# Nanobody substitutions against Cse2/CasB

The target was the type I-E CRISPR-associated protein Cse2/CasB.

Target sequence: MEANGTAPPTADSSPSSWEHRFVEGVIRRCGQDKGLAAKLRRADNPAMEYQSWELLASFGVDLEWENQRLPFVTVASAIAKSKAERDGKLTLGQAIARCYEDGKESNQAKARLRRLLACNDLPEVCRILRSTLSLIDSKVARPLNFTRLLKELRLFPFDDKRVKAQWAQDFYSHSAHADSEEAPS

Starting nanobody (VHH), numbered sequentially along the chain: EVQLVESGGGLVQPGGSLRLSCAASGRTGEVLFMAWFRQAPGQEREFVAGIHLILDDTLYADSVRGRFTNSRDNSKNTLYLQMNSLRAEDTAVYYCAAVRKSLPLAEFGVSEADYWGQGTLVTVSS

In silico complex, binder last:
Amino acid sequence: MEANGTAPPTADSSPSSWEHRFVEGVIRRCGQDKGLAAKLRRADNPAMEYQSWELLASFGVDLEWENQRLPFVTVASAIAKSKAERDGKLTLGQAIARCYEDGKESNQAKARLRRLLACNDLPEVCRILRSTLSLIDSKVARPLNFTRLLKELRLFPFDDKRVKAQWAQDFYSHSAHADSEEAPS
Amino acid sequence: EVQLVESGGGLVQPGGSLRLSCAASGRTGEVLFMAWFRQAPGQEREFVAGIHLILDDTLYADSVRGRFTNSRDNSKNTLYLQMNSLRAEDTAVYYCAAVRKSLPLAEFGVSEADYWGQGTLVTVSS
């Protein structure tokens, strides 16, 4: 399954998570291959999702398993649309708040969060995220942490309450999580 | 349906090192945790080390903490157990296990495992 052309090895040769390697690989491939990037931008539409399948399969994603497939295609499409050059540090909850000048006090931001918290399954979350991620890309200069988003979406079918709680906590927080951000001097 | 195949067992001297592998195949996206258990002759199967496959949280039995290290190749669904400073009491058949359900790792026991490998023998003897 793993091909020599998936992702370049790291300098220290330490393995990184599957999610991290996928995100790095998609960023690199979209920068190298405009045709692939175009396919990925369209792939968050269910009718066009199949255009992502060659890439997904090359990373070992099980195309028959919707709960595995949907997180990967959703994040790949978001990366392609954002034209990201590297993974970022901003969590989904933080990013939603930053779409609006009033931040966490914005009725519009709260409504976006509430839509995500009301979702009952992964396909619904991914559908709502399509427009939310597009908004984030247009309104927020800091790049999203795509690796973390991928892990959250992969966890959602197993433990949606934990994922939703984290999104809400990040939204209402004044700073990035203390355990995920270094304090400036 | 997940198949687990252990390898890497063998005979090693006290103080030595050994690396076990557990290759998972089939519908591996169904599992959330993988772990190592071991069973010495006449003893109950006991937890050794576990890892959450999405969050990468790890837990070790007290008897192996500091000596054993879990790691994995996430793209190949392979769990490794690096066993250092081996002792005679580490002699056992080592089993790989996988769990579908979200549980705290501290609550992960033999009855929670959904899939088991056939085991690989580790013998620590001079």

All structures and effects on binding described here were computational predictions, not measurements.

## 1. R27L

The first candidate placed leucine at binder position 27 in CDR1, where arginine lay against target W65. The substitution was expected to reduce affinity sharply relative to the starting design. No reliable pose emerged, suggesting that leucine could not replace the long reach or flat, charged tip of arginine beside the tryptophan ring.

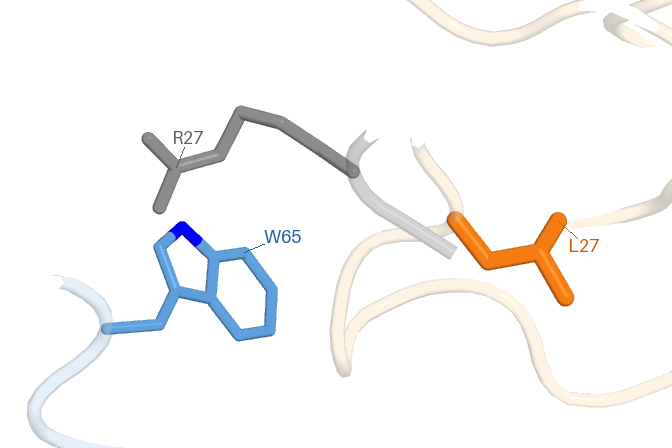
R27L overlaid on the earlier pose near target W65, with the old side chain gray, the new one orange and target residues blue. Dashes in these pictures mark polar contacts in a single prediction; some don't hold up in repeat predictions, and the text doesn't count them.

## 2. L32W

Binder L32 in CDR1, which packed against target F158, was changed to tryptophan. Predicted affinity fell far below that of the starting design. The new contacts were uncertain, but the bulky, rigid indole may have fitted poorly in a space suited to leucine.

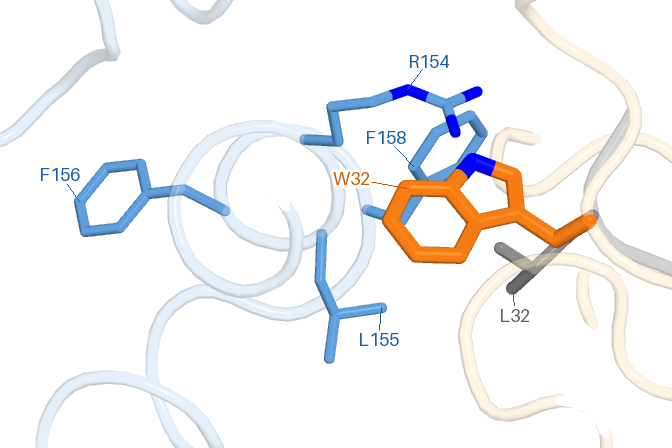
L32W overlaid on the earlier pose, with target R154, L155, F156 and F158.

## 3. L32F

Phenylalanine next replaced the same binder leucine beside target F158. This too was expected to reduce affinity greatly. The complex could not be modelled with confidence, and the shared result with tryptophan suggested that an aromatic neighbor on the target did not make a ring suitable here.

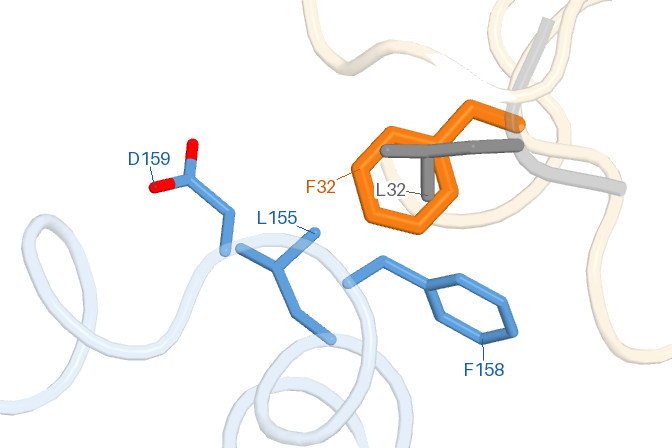
L32F with target L155, F158 and D159.

## 4. L32I and H52W

This candidate changed binder L32, on target F158, to isoleucine and CDR2 residue H52, which grazed target L155, to tryptophan. A large loss of affinity was predicted. No dependable pose remained. Added bulk at position 52 was a possible cause, although the two effects were not separated.

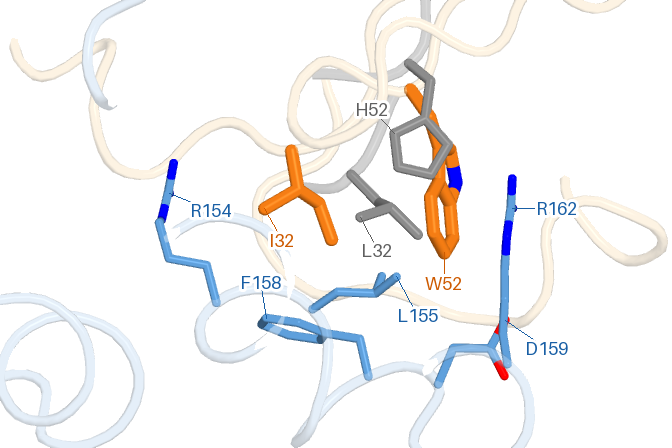
L32I and H52W with target R154, L155, F158, D159 and R162.

## 5. E30G

Binder E30 in CDR1 rested against target W65 and was replaced by glycine. The substitution was expected to reduce affinity, leaving the starting sequence as the best design so far. The binder's placement became uncertain, perhaps because glycine removed a contacting side chain and loosened the loop.

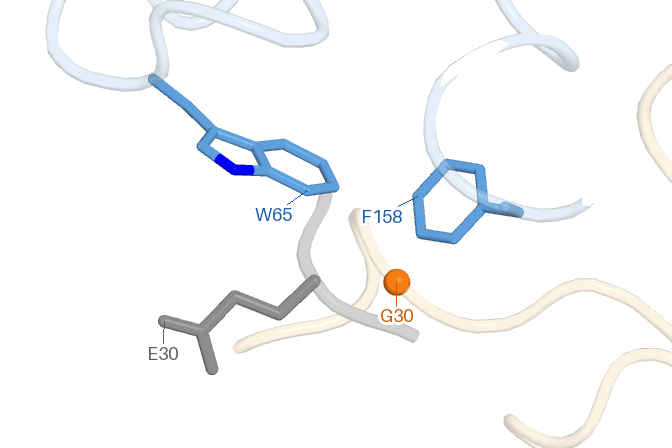
E30G with target W65 and F158.

## 6. R27V and D56N

Valine replaced binder R27, which contacted target W65, while asparagine replaced CDR2 residue D56, which formed a salt bridge with target K151. Together they lowered predicted affinity steeply. New contacts could not be assigned. Shortening residue 27 and neutralizing residue 56 could each have contributed.

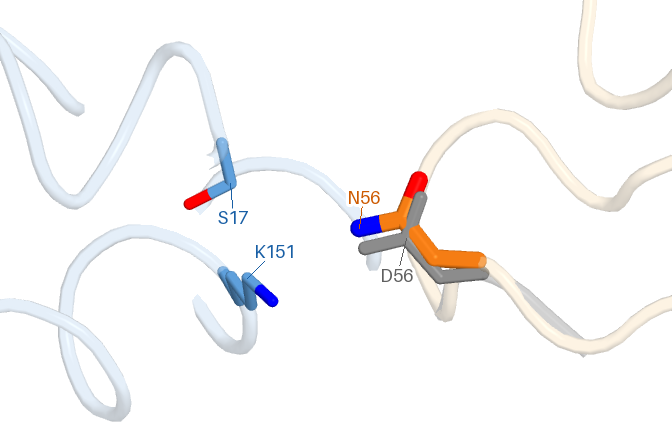
D56N overlaid on the earlier pose, with target S17 and K151.

## 7. G29W and E30P

Binder G29, in marginal contact with target W65, Q68 and F158, became tryptophan, and binder E30, against W65, became proline. The pair was expected to reduce affinity. No convincing pose was obtained. Removing glycine and adding proline both restrict a backbone, which may have disfavored the bound shape of CDR1.

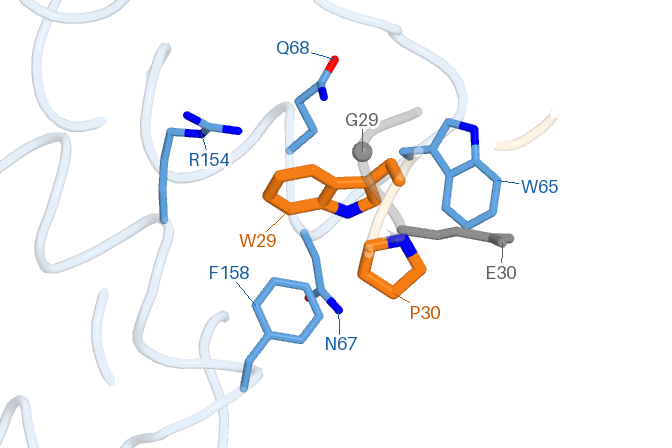
G29W and E30P with target W65, N67, Q68, R154 and F158.

## 8. R100G

Glycine replaced binder R100, a CDR3 residue that only brushed target F158. The substitution was expected to enhance affinity, and this candidate became the best design so far.

G100 still made little contact with F158, but the pose shifted: binder L32 gained packing against target L155, and binder S102 against target D159. Removing a large side chain may have let other residues settle closer to the target.

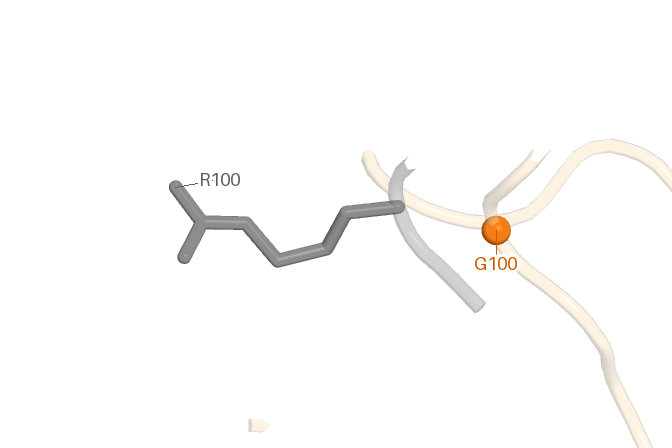
R100G, with no target residue close enough to be drawn.

## 9. G29L and H52Q

On the R100G background, binder G29 became leucine and H52 became glutamine; they had lightly touched target F158 and L155, respectively. Predicted affinity dropped sharply. Without a trustworthy pose, neither substitution could be singled out. Each position had now changed in two unfavorable pairs, hinting that lightly contacting residues might still matter for loop shape.

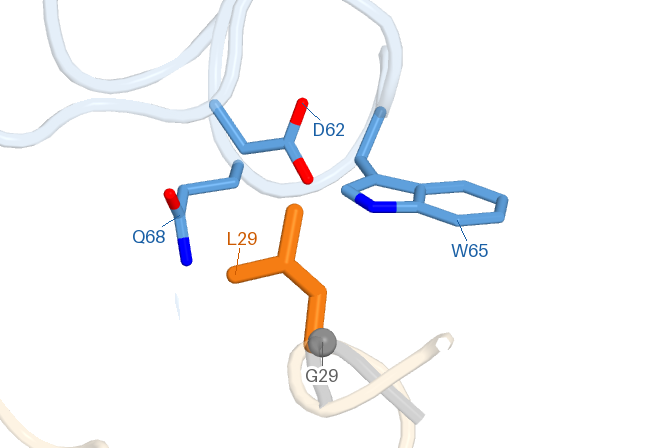
G29L overlaid on the earlier pose, with target D62, W65 and Q68.

## 10. V31Y and L32I

Tyrosine replaced binder V31, which grazed target F158, and isoleucine replaced binder L32, which packed against target L155 and F158. Affinity was expected to stay about the same, and the pair was not kept.

Y31 remained peripheral, and I32 retained only the F158 contact. In the shifted pose, binder framework residue N74 gained a backbone hydrogen bond to target R21 but lost packing with target W18, and binder I54 lost its packing with F158. These changes may have offset one another. Isoleucine was thus tolerated at position 32, at least in this context.

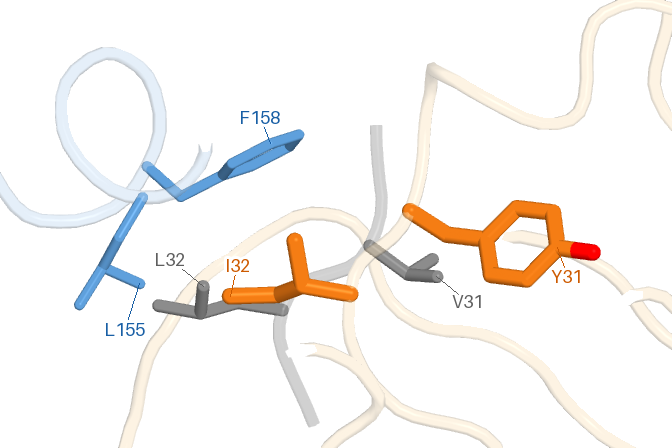
V31Y and L32I with target L155 and F158.

## 11. T58I

Binder T58 in CDR2, which had no consistent target contact, was changed to isoleucine. Predicted affinity was essentially unchanged, so threonine was retained. The pose moved, but I58 also made no lasting contact, which probably left its added hydrophobic surface without a partner.

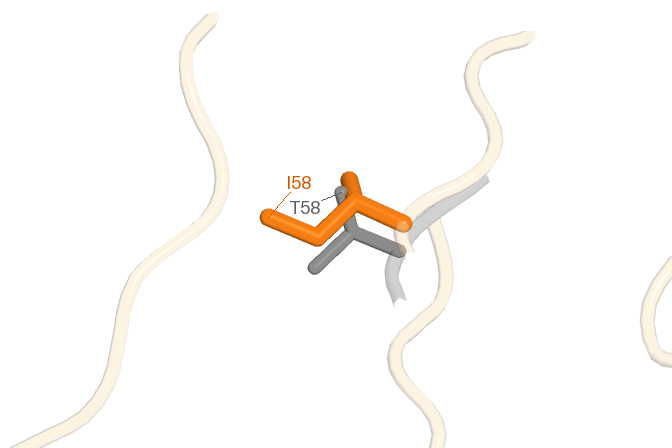
T58I, with no target residue near enough to be shown.

## 12. L55Y and G100F

This candidate put tyrosine in place of binder L55, a CDR2 residue against target L155, and phenylalanine in place of binder G100, at the edge of target F158. The combination was expected to reduce affinity greatly. No reliable complex resulted. Tyrosine may have crowded the hydrophobic contact, or renewed bulk at position 100 may have undone the benefit of glycine.

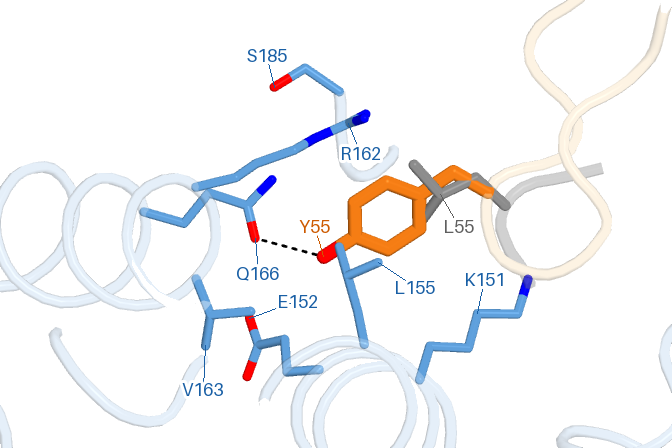
L55Y with surrounding target residues, including K151, E152, L155 and R162.

## 13. G26D

Aspartate replaced binder G26, a CDR1 residue without a stable target contact. The prediction was a large reduction in affinity. The pose was uncertain, and contacts did not explain the loss. The loop may have needed a backbone conformation more accessible to glycine.

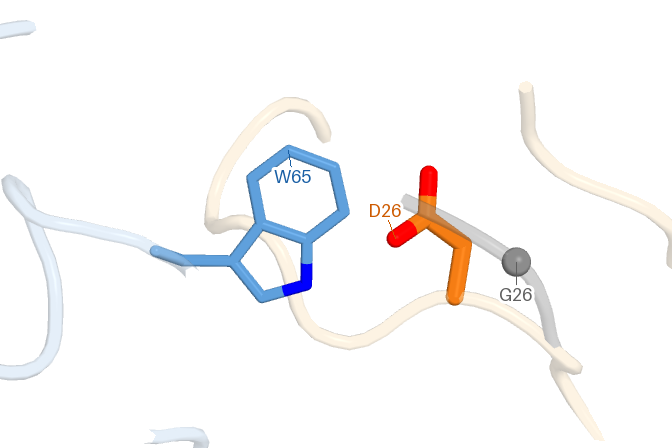
G26D overlaid on the earlier pose, with target W65.

## 14. F33I and L103I

Binder F33 in CDR1 and L103 in CDR3, neither in regular contact with the target, both became isoleucine. The pair was expected to enhance affinity and joined R100G in the best design so far.

The pose shifted, yet neither isoleucine engaged the target steadily, so contacts did not account for the gain. An indirect effect on the adjacent interface residues, binder L32 and S102, was plausible, but neither substitution was tested alone.

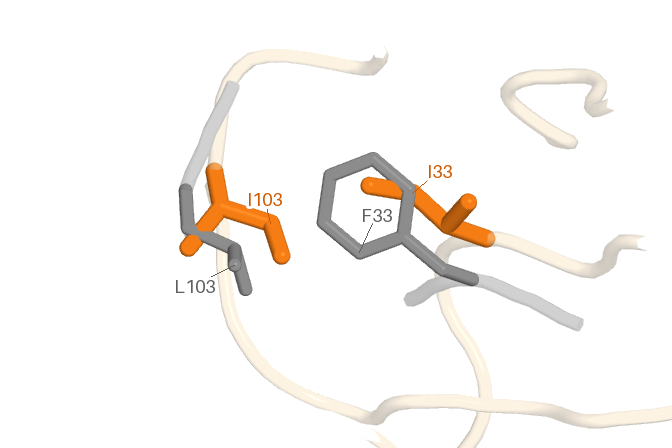
F33I and L103I, with no target residue within drawing distance.

## 15. L32A

Binder L32, against target L155 and F158, was shortened to alanine. Little change in affinity was predicted, and leucine stayed.

A32 kept only the F158 contact. As the pose adjusted, binder L55 gained packing against target R162, while binder S102 lost its hydrogen bond and packing with target D159. The new contact may have compensated in part. Position 32 appeared more tolerant of a small side chain than of a ring, although the rings were tested on the starting design.

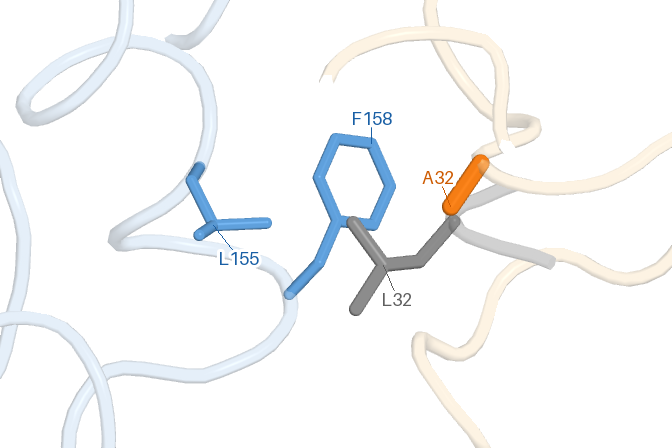
L32A with target L155 and F158.

## 16. S102D

Aspartate replaced binder S102 in CDR3, which hydrogen-bonded to and packed against target D159. The substitution was expected to enhance affinity and was kept.

In a shifted pose, D102 still lay against D159, no longer hydrogen-bonded, and formed a salt bridge with target R162. Attraction to the arginine probably outweighed repulsion between the two nearby carboxylates.

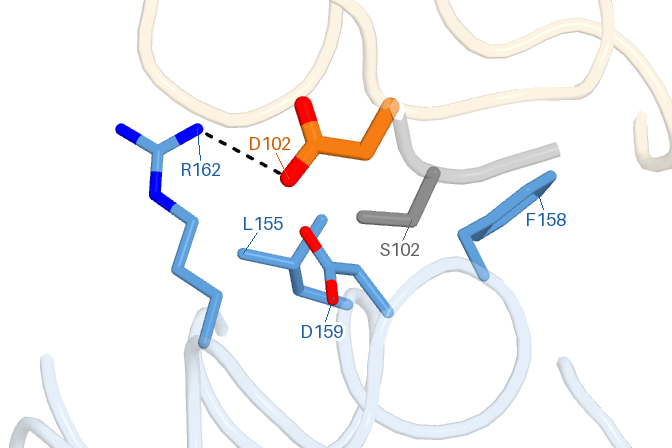
S102D with target L155, F158, D159 and R162.

## Final design and target preferences

The best design overall carried F33I, R100G, S102D and L103I. Its interface was modelled with confidence, and together the substitutions were expected to enhance affinity greatly over the start.

Final sequence: EVQLVESGGGLVQPGGSLRLSCAASGRTGEVLIMAWFRQAPGQEREFVAGIHLILDDTLYADSVRGRFTNSRDNSKNTLYLQMNSLRAEDTAVYYCAAVGKDIPLAEFGVSEADYWGQGTLVTVSS

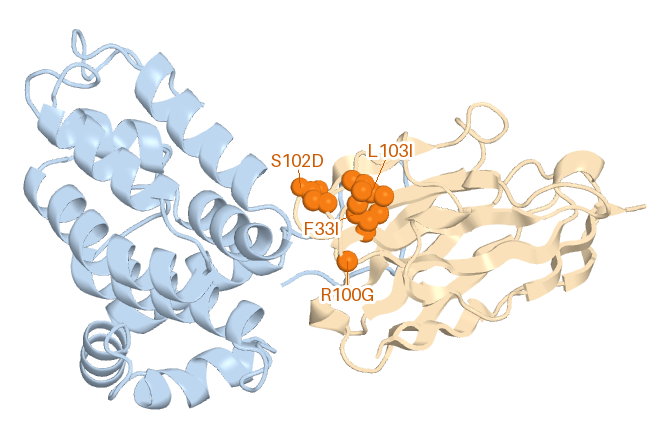
The final complex, with the target pale blue, the binder pale orange and side chains differing from the start as orange spheres.

The predictions favored an aliphatic center, with binder L32, I54 and L55 covering target L155 and F158, and I54 also reaching K151 and R154. Around it, they favored binder R27 against target W65 and acidic residues at binder positions 56 and 102, paired with target K151 and R162. Position 54 was never varied, and positions 55 and 56 changed only in pairs, so their roles rested largely on modelled contacts. Glycine at binder position 100 and the isoleucine pair at 33 and 103 appeared to help indirectly.

On the binder, the predictions disfavored aromatic rings at position 32, leucine at 27, aspartate at 26 and glycine at 30. Pairs that replaced G29 or H52, combined R27V with neutralization of D56, or placed rings at 55 and 100 were also unfavorable.